# Nanobody substitutions against a coiled-coil protein from Entamoeba histolytica

Target sequence: MVGLSKADVRRTFKTYAMGKNVITVDDAYEMFRDMDDGFKKTIDEFKVDFEQFDENKDEVLDVEEVWKLYKHYYPDEEY

Starting nanobody (both chains are numbered sequentially): QVQLQESGGGLVQPGGSLRLSCAASGTVSLKYLAGWYRQAPGKERELVASITRSGRTMYAESVEGRFTISRDNVKNTLYLQMNSLKPEDTAMYYCRDIRTNSWGQGTQVTVSS

This is the structural model for those sequences.
């Protein structure tokens, strides 16, 4: 797996958020599965992780929160 | 050794149409997150259109309604249908597969009278 830059994650976020500024858990799950063939988490496992980064508990993440979630999964990759 | 190859660029008049193709070979499949980017002289490379594994599409605002991204998973080929072309669409167009961080060599599109 090749580490994505923050710019790449931001562009990918826009695709899966359908141009909005926030992404739902289902769309984010599709995003992570599509970015990484080795992403093996179930939707239920992913939801737990997603919720850790949902600071205002509104069931969506903005792009900065998604970047933090990405780094949570890939903490020592070259960016 | 090229694993993504664009084709279909050329010179076209304003209002015209072109269809770009990107053929994948080797380990690159274009079945996942893939997209078209463009770069005009003196500008940064920008995303034009993308398509997800499930077939959801996203377009830059400047091309929405005029361009259509599609994919043929049997042929391992990504397409960009460009209609109602404008001079500001003039650029080198690149395809990309996000999973492998693979880029094609580009195909030039020039819209001018």
């Amino acid at each position: 797996m090749v580490g994505l830059s923050k710019a790449d994650v931001r562009r990918t976020f826009k695709t899966y958020a359908m141009g909005k500024n926030v992404i739902t858990v289902d769309d984010a799950y599709e995003m992570f599965r599509d970015m990484d063939d080795g992403f093996k988490k179930t939707i239920d496992e992913f939801k737990v992780d997603f919720e850790q980064f949902d600071e205002n508990k509104d069931e969506v993440l903005d792009v900065e929160e998604v970047w933090k979630l990405y780094k949570h999964y890939y903490p020592d990759e070259e960016y | 050794q090229v694993q993504l190859q664009e084709s279909g660029g050329g010179l076209v008049q304003p209002g015209g149409s072109l269809r770009l193709s990107c053929a994948a070979s080797g380990t690159v499949s274009l079945k996942y997150l893939a997209g078209w980017y463009r770069q005009a002289p003196g500008k940064e490379r920008e995303l034009v259109a993308s398509i997800t594994r499930s077939g959801r599409t996203m377009y830059a605002e400047s091309v929405e309604g005029r361009f259509t991204i599609s994919r043929d998973n049997v042929k391992n080929t990504l397409y960009l249908q460009m209609n109602s072309l404008k001079p500001e669409d003039t650029a080198m167009y690149y395809c990309r597969d996000i999973r492998t961080n693979s880029w094609g060599q580009g195909t030039q599109v020039t819209v001018s009278s």

Nothing here was measured: all structures and outcomes are computed predictions.

## Step 1

Q: Binder Met58, in CDR2, rests against target Thr15, Met18 and Gly19. Is Met58→Phe predicted to make the binder less sticky?

A: No, stickier, and it becomes the parent. Phenylalanine keeps those contacts and adds target Lys14, although binder Arg53 loses a backbone hydrogen bond. A broad ring probably covers this patch better.

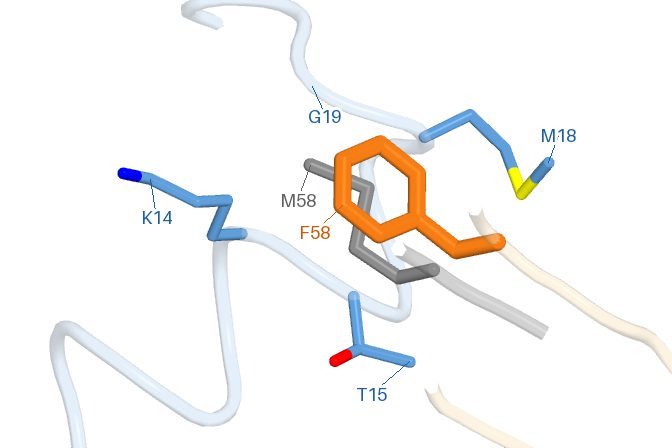
Met58→Phe, with the old side chain gray, the new one orange, and target Lys14, Thr15, Met18 and Gly19 blue. These views use one predicted model apiece and draw its polar contacts as dashes; the discussion ignores those that don't recur across predictions.

## Step 2

Q: Binder Phe58 covers target Lys14, Thr15, Met18 and Gly19. How does Phe58→Lys change predicted binding?

A: It erodes it severely, so the parent stays. No reliable pose emerges. Lysine probably suits the largely nonpolar contact poorly and may repel target Lys14.

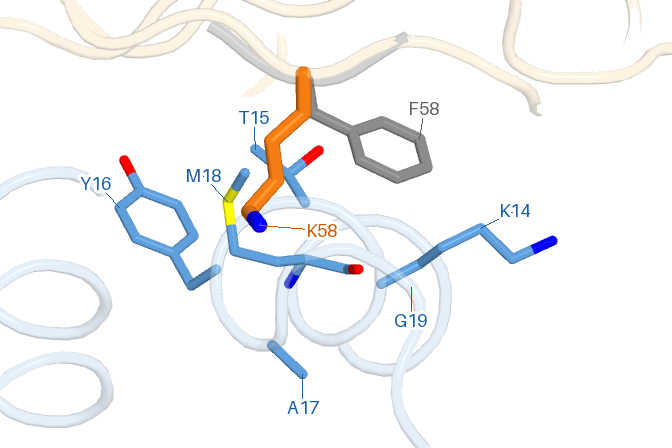
Phe58→Lys, laid onto the parent's pose, beside target Lys14, Thr15 and Met18.

## Step 3

Q: Binder Tyr32 hydrogen-bonds to target Asp37, and Thr52 to target Glu30. Phe58 covers its patch, and Ile98 grazes the target. Evaluate Tyr32→His + Thr52→Leu + Phe58→Tyr + Ile98→Pro: better, worse or equivalent?

A: A far worse predicted binder, with no dependable pose; it is dropped. Lost hydrogen bonds or a proline-constrained CDR3 could be responsible, but the effects cannot be separated.

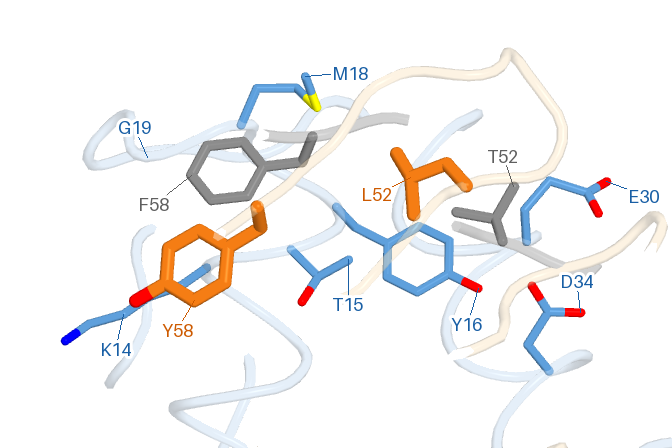
Phe58→Tyr and Thr52→Leu near target Thr15, Tyr16, Met18 and Glu30.

## Step 4

Q: Binder Tyr32 and Arg99 both engage target Asp37, Thr52 touches target Tyr16 and Glu30, and Phe58 meets target Met18. Is Tyr32→Arg + Thr52→Ile + Phe58→Ile + Arg99→Lys expected to be less sticky?

A: Yes, far less, and the parent stands. The placement is uncertain. Lysine retains arginine's charge but offers fewer hydrogen bonds, one of several possible causes.

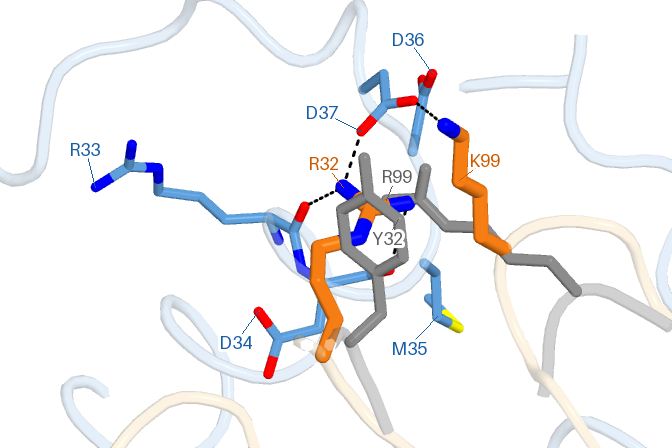
Arg99→Lys and Tyr32→Arg near target Asp34, Asp36 and Asp37.

## Step 5

Q: Binder Thr57, in CDR2, only brushes target Met18. What does Thr57→Val do to modelled binding?

A: It boosts it and is carried forward. Valine's contact is equally faint, while binder Ile98 now settles against target Met35. The benefit may be indirect, as local contacts do not explain it.

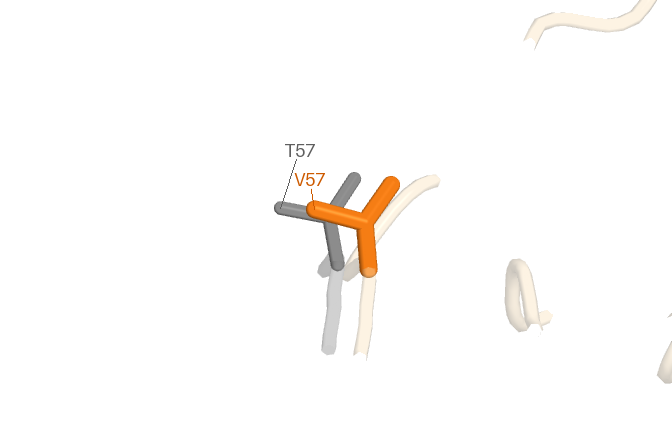
Thr57→Val, with no target residue close enough to draw.

## Step 6

Q: Binder Leu33, in CDR1, lies against the target helix at Thr12, Thr15 and Tyr16. Is Leu33→Gly better, worse or equivalent?

A: A better predicted binder, and the new parent. Glycine makes no steady contact, but binder Leu47 gains target Lys14, Ser50 nestles against target Thr15, and Thr52 hydrogen-bonds to target Glu30. Binder Arg96 loses both its salt bridge to target Asp8 and its unfavorable proximity to target Arg11. Removing bulk may let the surfaces fit differently.

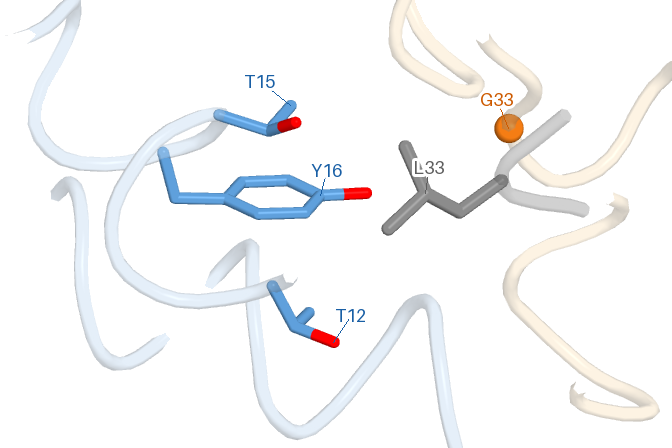
Leu33→Gly beside target Thr12, Thr15 and Tyr16.

## Step 7

Q: Binder Val28, in CDR1, has no steady target contact. Does Val28→Ile lower predicted stickiness?

A: No, it is about equally sticky, and the parent is kept. Isoleucine makes no lasting contact either.

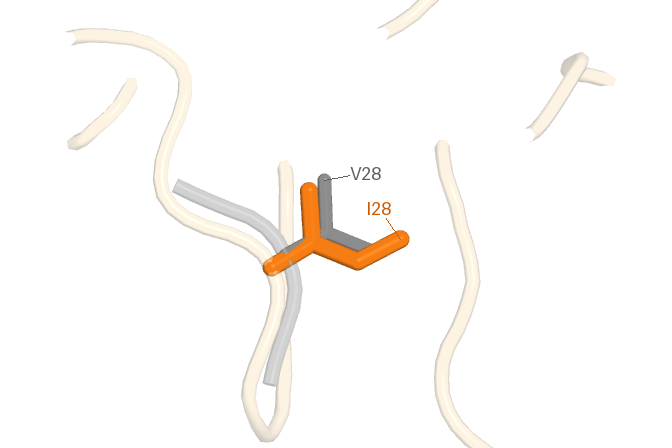
Val28→Ile, with no target residue within drawing range.

## Step 8

Q: Binder Thr52 hydrogen-bonds to target Glu30, and Val57 grazes target Met18. Arg56 forms salt bridges with target Asp27 and Glu30, and Arg99 with target Asp37. How does Thr52→Lys + Arg56→Asn + Val57→Phe + Arg99→Ser affect predicted binding?

A: It erodes it greatly and is discarded. No trustworthy pose remains. Removing two arginines that pair with acids is a plausible cause, though neither change is isolated.

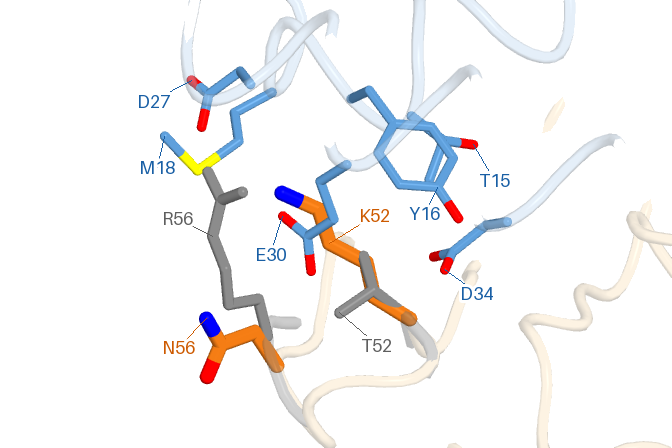
Thr52→Lys and Arg56→Asn near target Tyr16, Asp27 and Glu30.

## Step 9

Q: Binder Ser50, in CDR2, touches and hydrogen-bonds to target Thr15. Evaluate Ser50→His.

A: A worse predicted binder, so serine stays. Histidine contacts target Thr15 and Tyr16, shifting its hydrogen bond to Tyr16. Binder Leu47, Arg53 and Phe58 lose packing against target Lys14, Asp34 and Gly19, respectively. The larger ring probably displaces its neighbors.

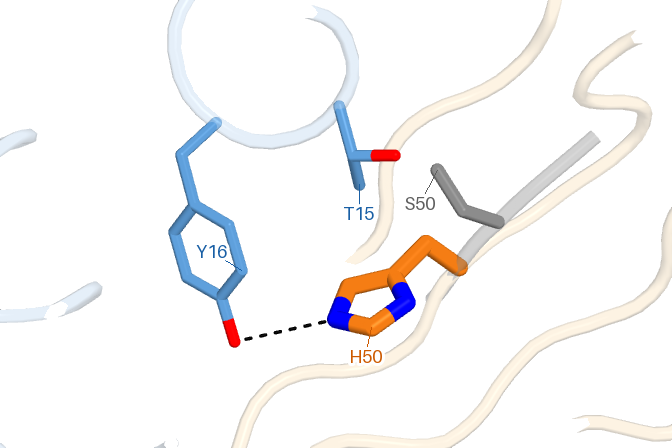
Ser50→His beside target Thr15 and Tyr16.

## Step 10

Q: Binder Thr52 touches target Tyr16 and, like Ser54, hydrogen-bonds to target Glu30. Binder Arg96 hydrogen-bonds to target Thr12, while Thr100 has no steady partner. Is Thr52→Ile + Ser54→Asp + Arg96→Lys + Thr100→Ser predicted to be less sticky?

A: No, stickier, and all four carry forward. Ile52 lies against target Tyr16 and Met18, Asp54 has no steady contact, and Lys96 and Ser100 only skim the target. Binder Arg53 gains a salt bridge to target Asp34, though it nears target Arg33. Nonpolar packing and that bridge may outweigh the lost hydrogen bonds, but no single substitution earns the credit. Ile52 also appeared in step 4, so context matters.

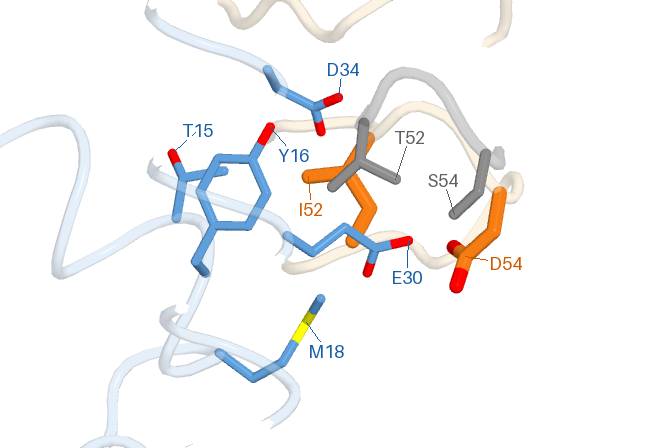
Thr52→Ile and Ser54→Asp near target Tyr16, Met18 and Glu30.

## Step 11

Q: Binder Arg53, in CDR2, forms a salt bridge with target Asp34 near the like-charged target Arg33. How does Arg53→Trp change expected binding?

A: It erodes it sharply, and arginine is retained. The variant cannot be placed reliably. Losing the bridge and adding bulk probably cost more than relieving the repulsion saves.

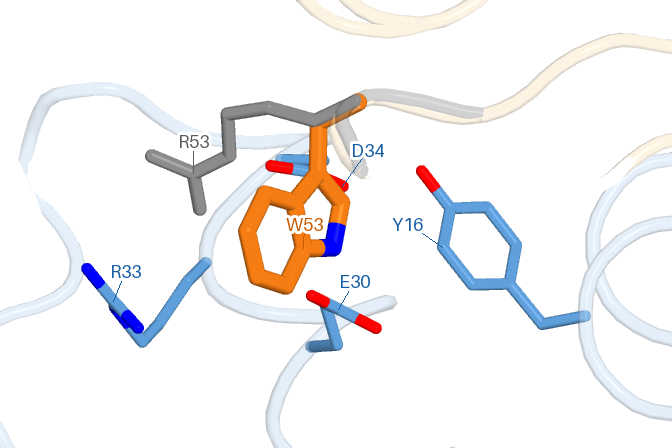
Arg53→Trp, laid onto the parent's pose, near target Arg33 and Asp34.

## Step 12

Q: Binder Tyr32's backbone and Ile52 engage target Tyr16, Asp54 has no steady partner, and Asn101 contacts target Leu4 and Asp8. Is Tyr32→Asn + Ile52→Tyr + Asp54→Arg + Asn101→Gln better, worse or equivalent?

A: A far worse predicted binder, lacking a credible pose; the parent stands. Tyrosine may crowd position 52, or glutamine may misplace the hydrogen bond to target Asp8, but neither is tested alone.

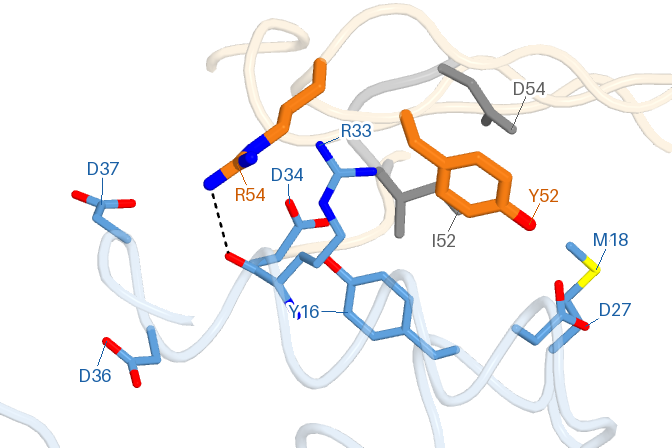
Ile52→Tyr and Asp54→Arg near target Tyr16, Met18 and Asp34.

## Step 13

Q: Binder Ser100, in CDR3, just brushes target Met1. Does Ser100→Gln make the modelled binder less sticky?

A: Yes, much less, so serine stays. Glutamine grazes target Asp8, with which binder Lys96 gains a salt bridge. However, binder Ser50 loses its hydrogen bond to target Thr15, and Arg99 loses contacts with target Arg33 and Asp37. The longer side chain may shift the whole interface.

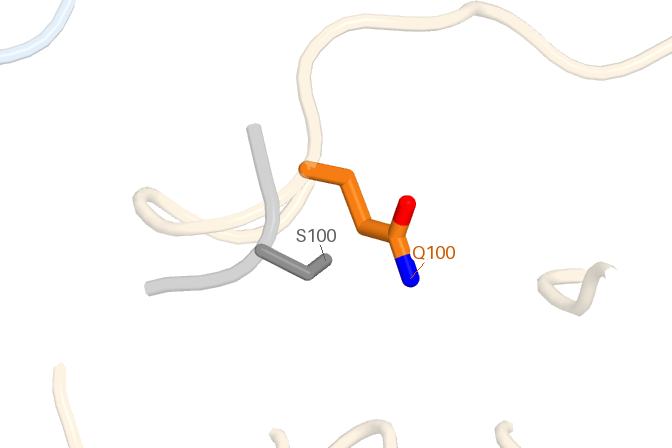
Ser100→Gln, with the old binder laid onto the new pose and no target residue close enough to draw.

## Step 14

Q: Binder Lys31, in CDR1, makes no lasting target contact. What does Lys31→Glu do to predicted binding?

A: It leaves it about as is, and is not adopted. Glutamate also finds no partner, which probably explains why reversing the charge matters little.

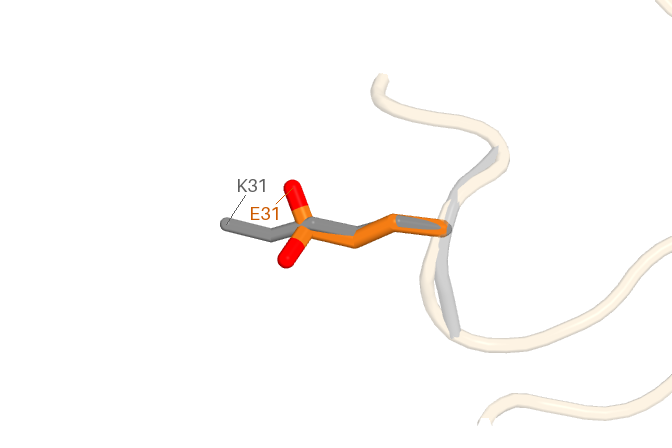
Lys31→Glu, with no target residue near enough to show.

## Step 15

Q: Binder Val28 still has no steady contact. Evaluate Val28→Ile on the current parent.

A: Roughly equivalent in the prediction, so valine stays. As in step 7, isoleucine gains no contact.

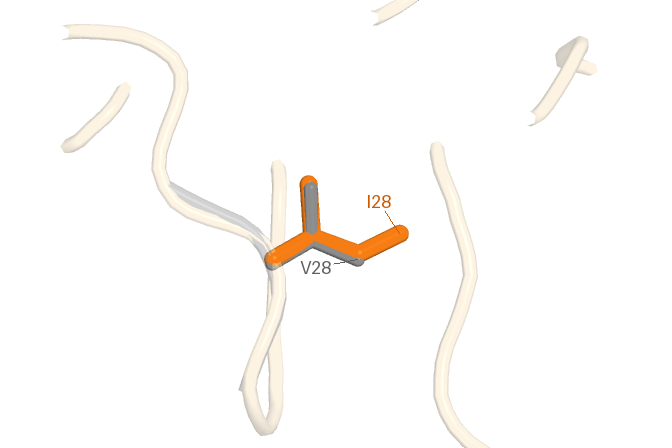
Val28→Ile, again with no target residue in drawing range.

## Step 16

Q: Binder Arg56 pairs with target Asp27, and Ile98 lies against target Tyr16, Asp34 and Met35. Asp54 has no steady partner, and Ser100 grazes target Met1. Is Asp54→Tyr + Arg56→Pro + Ile98→Thr + Ser100→Gly predicted to be less sticky?

A: Yes, far less, and the parent remains. No convincing pose forms. Losing a salt bridge, shrinking a nonpolar contact and altering loop flexibility could all contribute.

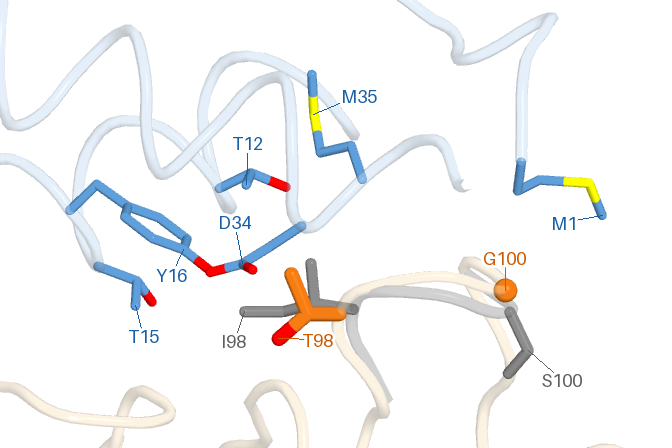
Ile98→Thr and Ser100→Gly, laid onto the parent's pose, near target Met1, Tyr16, Asp34 and Met35.

## What the predictions favor

The best design comes from step 10 and is predicted to bind far better than the start, with a confidently modelled interface. It carries Leu33→Gly + Thr52→Ile + Ser54→Asp + Thr57→Val + Met58→Phe + Arg96→Lys + Thr100→Ser.

Final sequence: QVQLQESGGGLVQPGGSLRLSCAASGTVSLKYGAGWYRQAPGKERELVASIIRDGRVFYAESVEGRFTISRDNVKNTLYLQMNSLKPEDTAMYYCKDIRSNSWGQGTQVTVSS

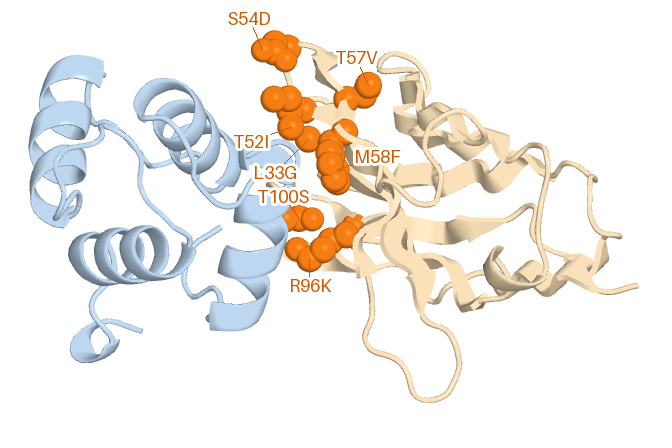
The final complex, with the target pale blue, the binder pale orange and side chains that differ from the start as orange spheres.

The predictions favor nonpolar side chains over target Tyr16, Met18, Gly19 and Met35, supplied by binder Ile52, Phe58 and Ile98. They also favor arginines at binder positions 53, 56 and 99, pairing with target Asp34, Asp27 and Asp37. Of these six positions, only 53 and 58 were varied alone.

Small residues suit binder positions 33, 50 and 100, with Ser50 hydrogen-bonding to target Thr15, and valine is preferred to threonine at 57. Binder Tyr32's backbone and Asn101 add hydrogen bonds to target Tyr16 and Asp8, while framework Tyr37, Leu47 and Trp103 rest against target Arg11 and Lys14.

The changes to avoid in the binder are lysine at 58, tryptophan at 53, histidine at 50 and glutamine at 100. Combinations that replace several contacting residues at once also usually weaken predicted binding.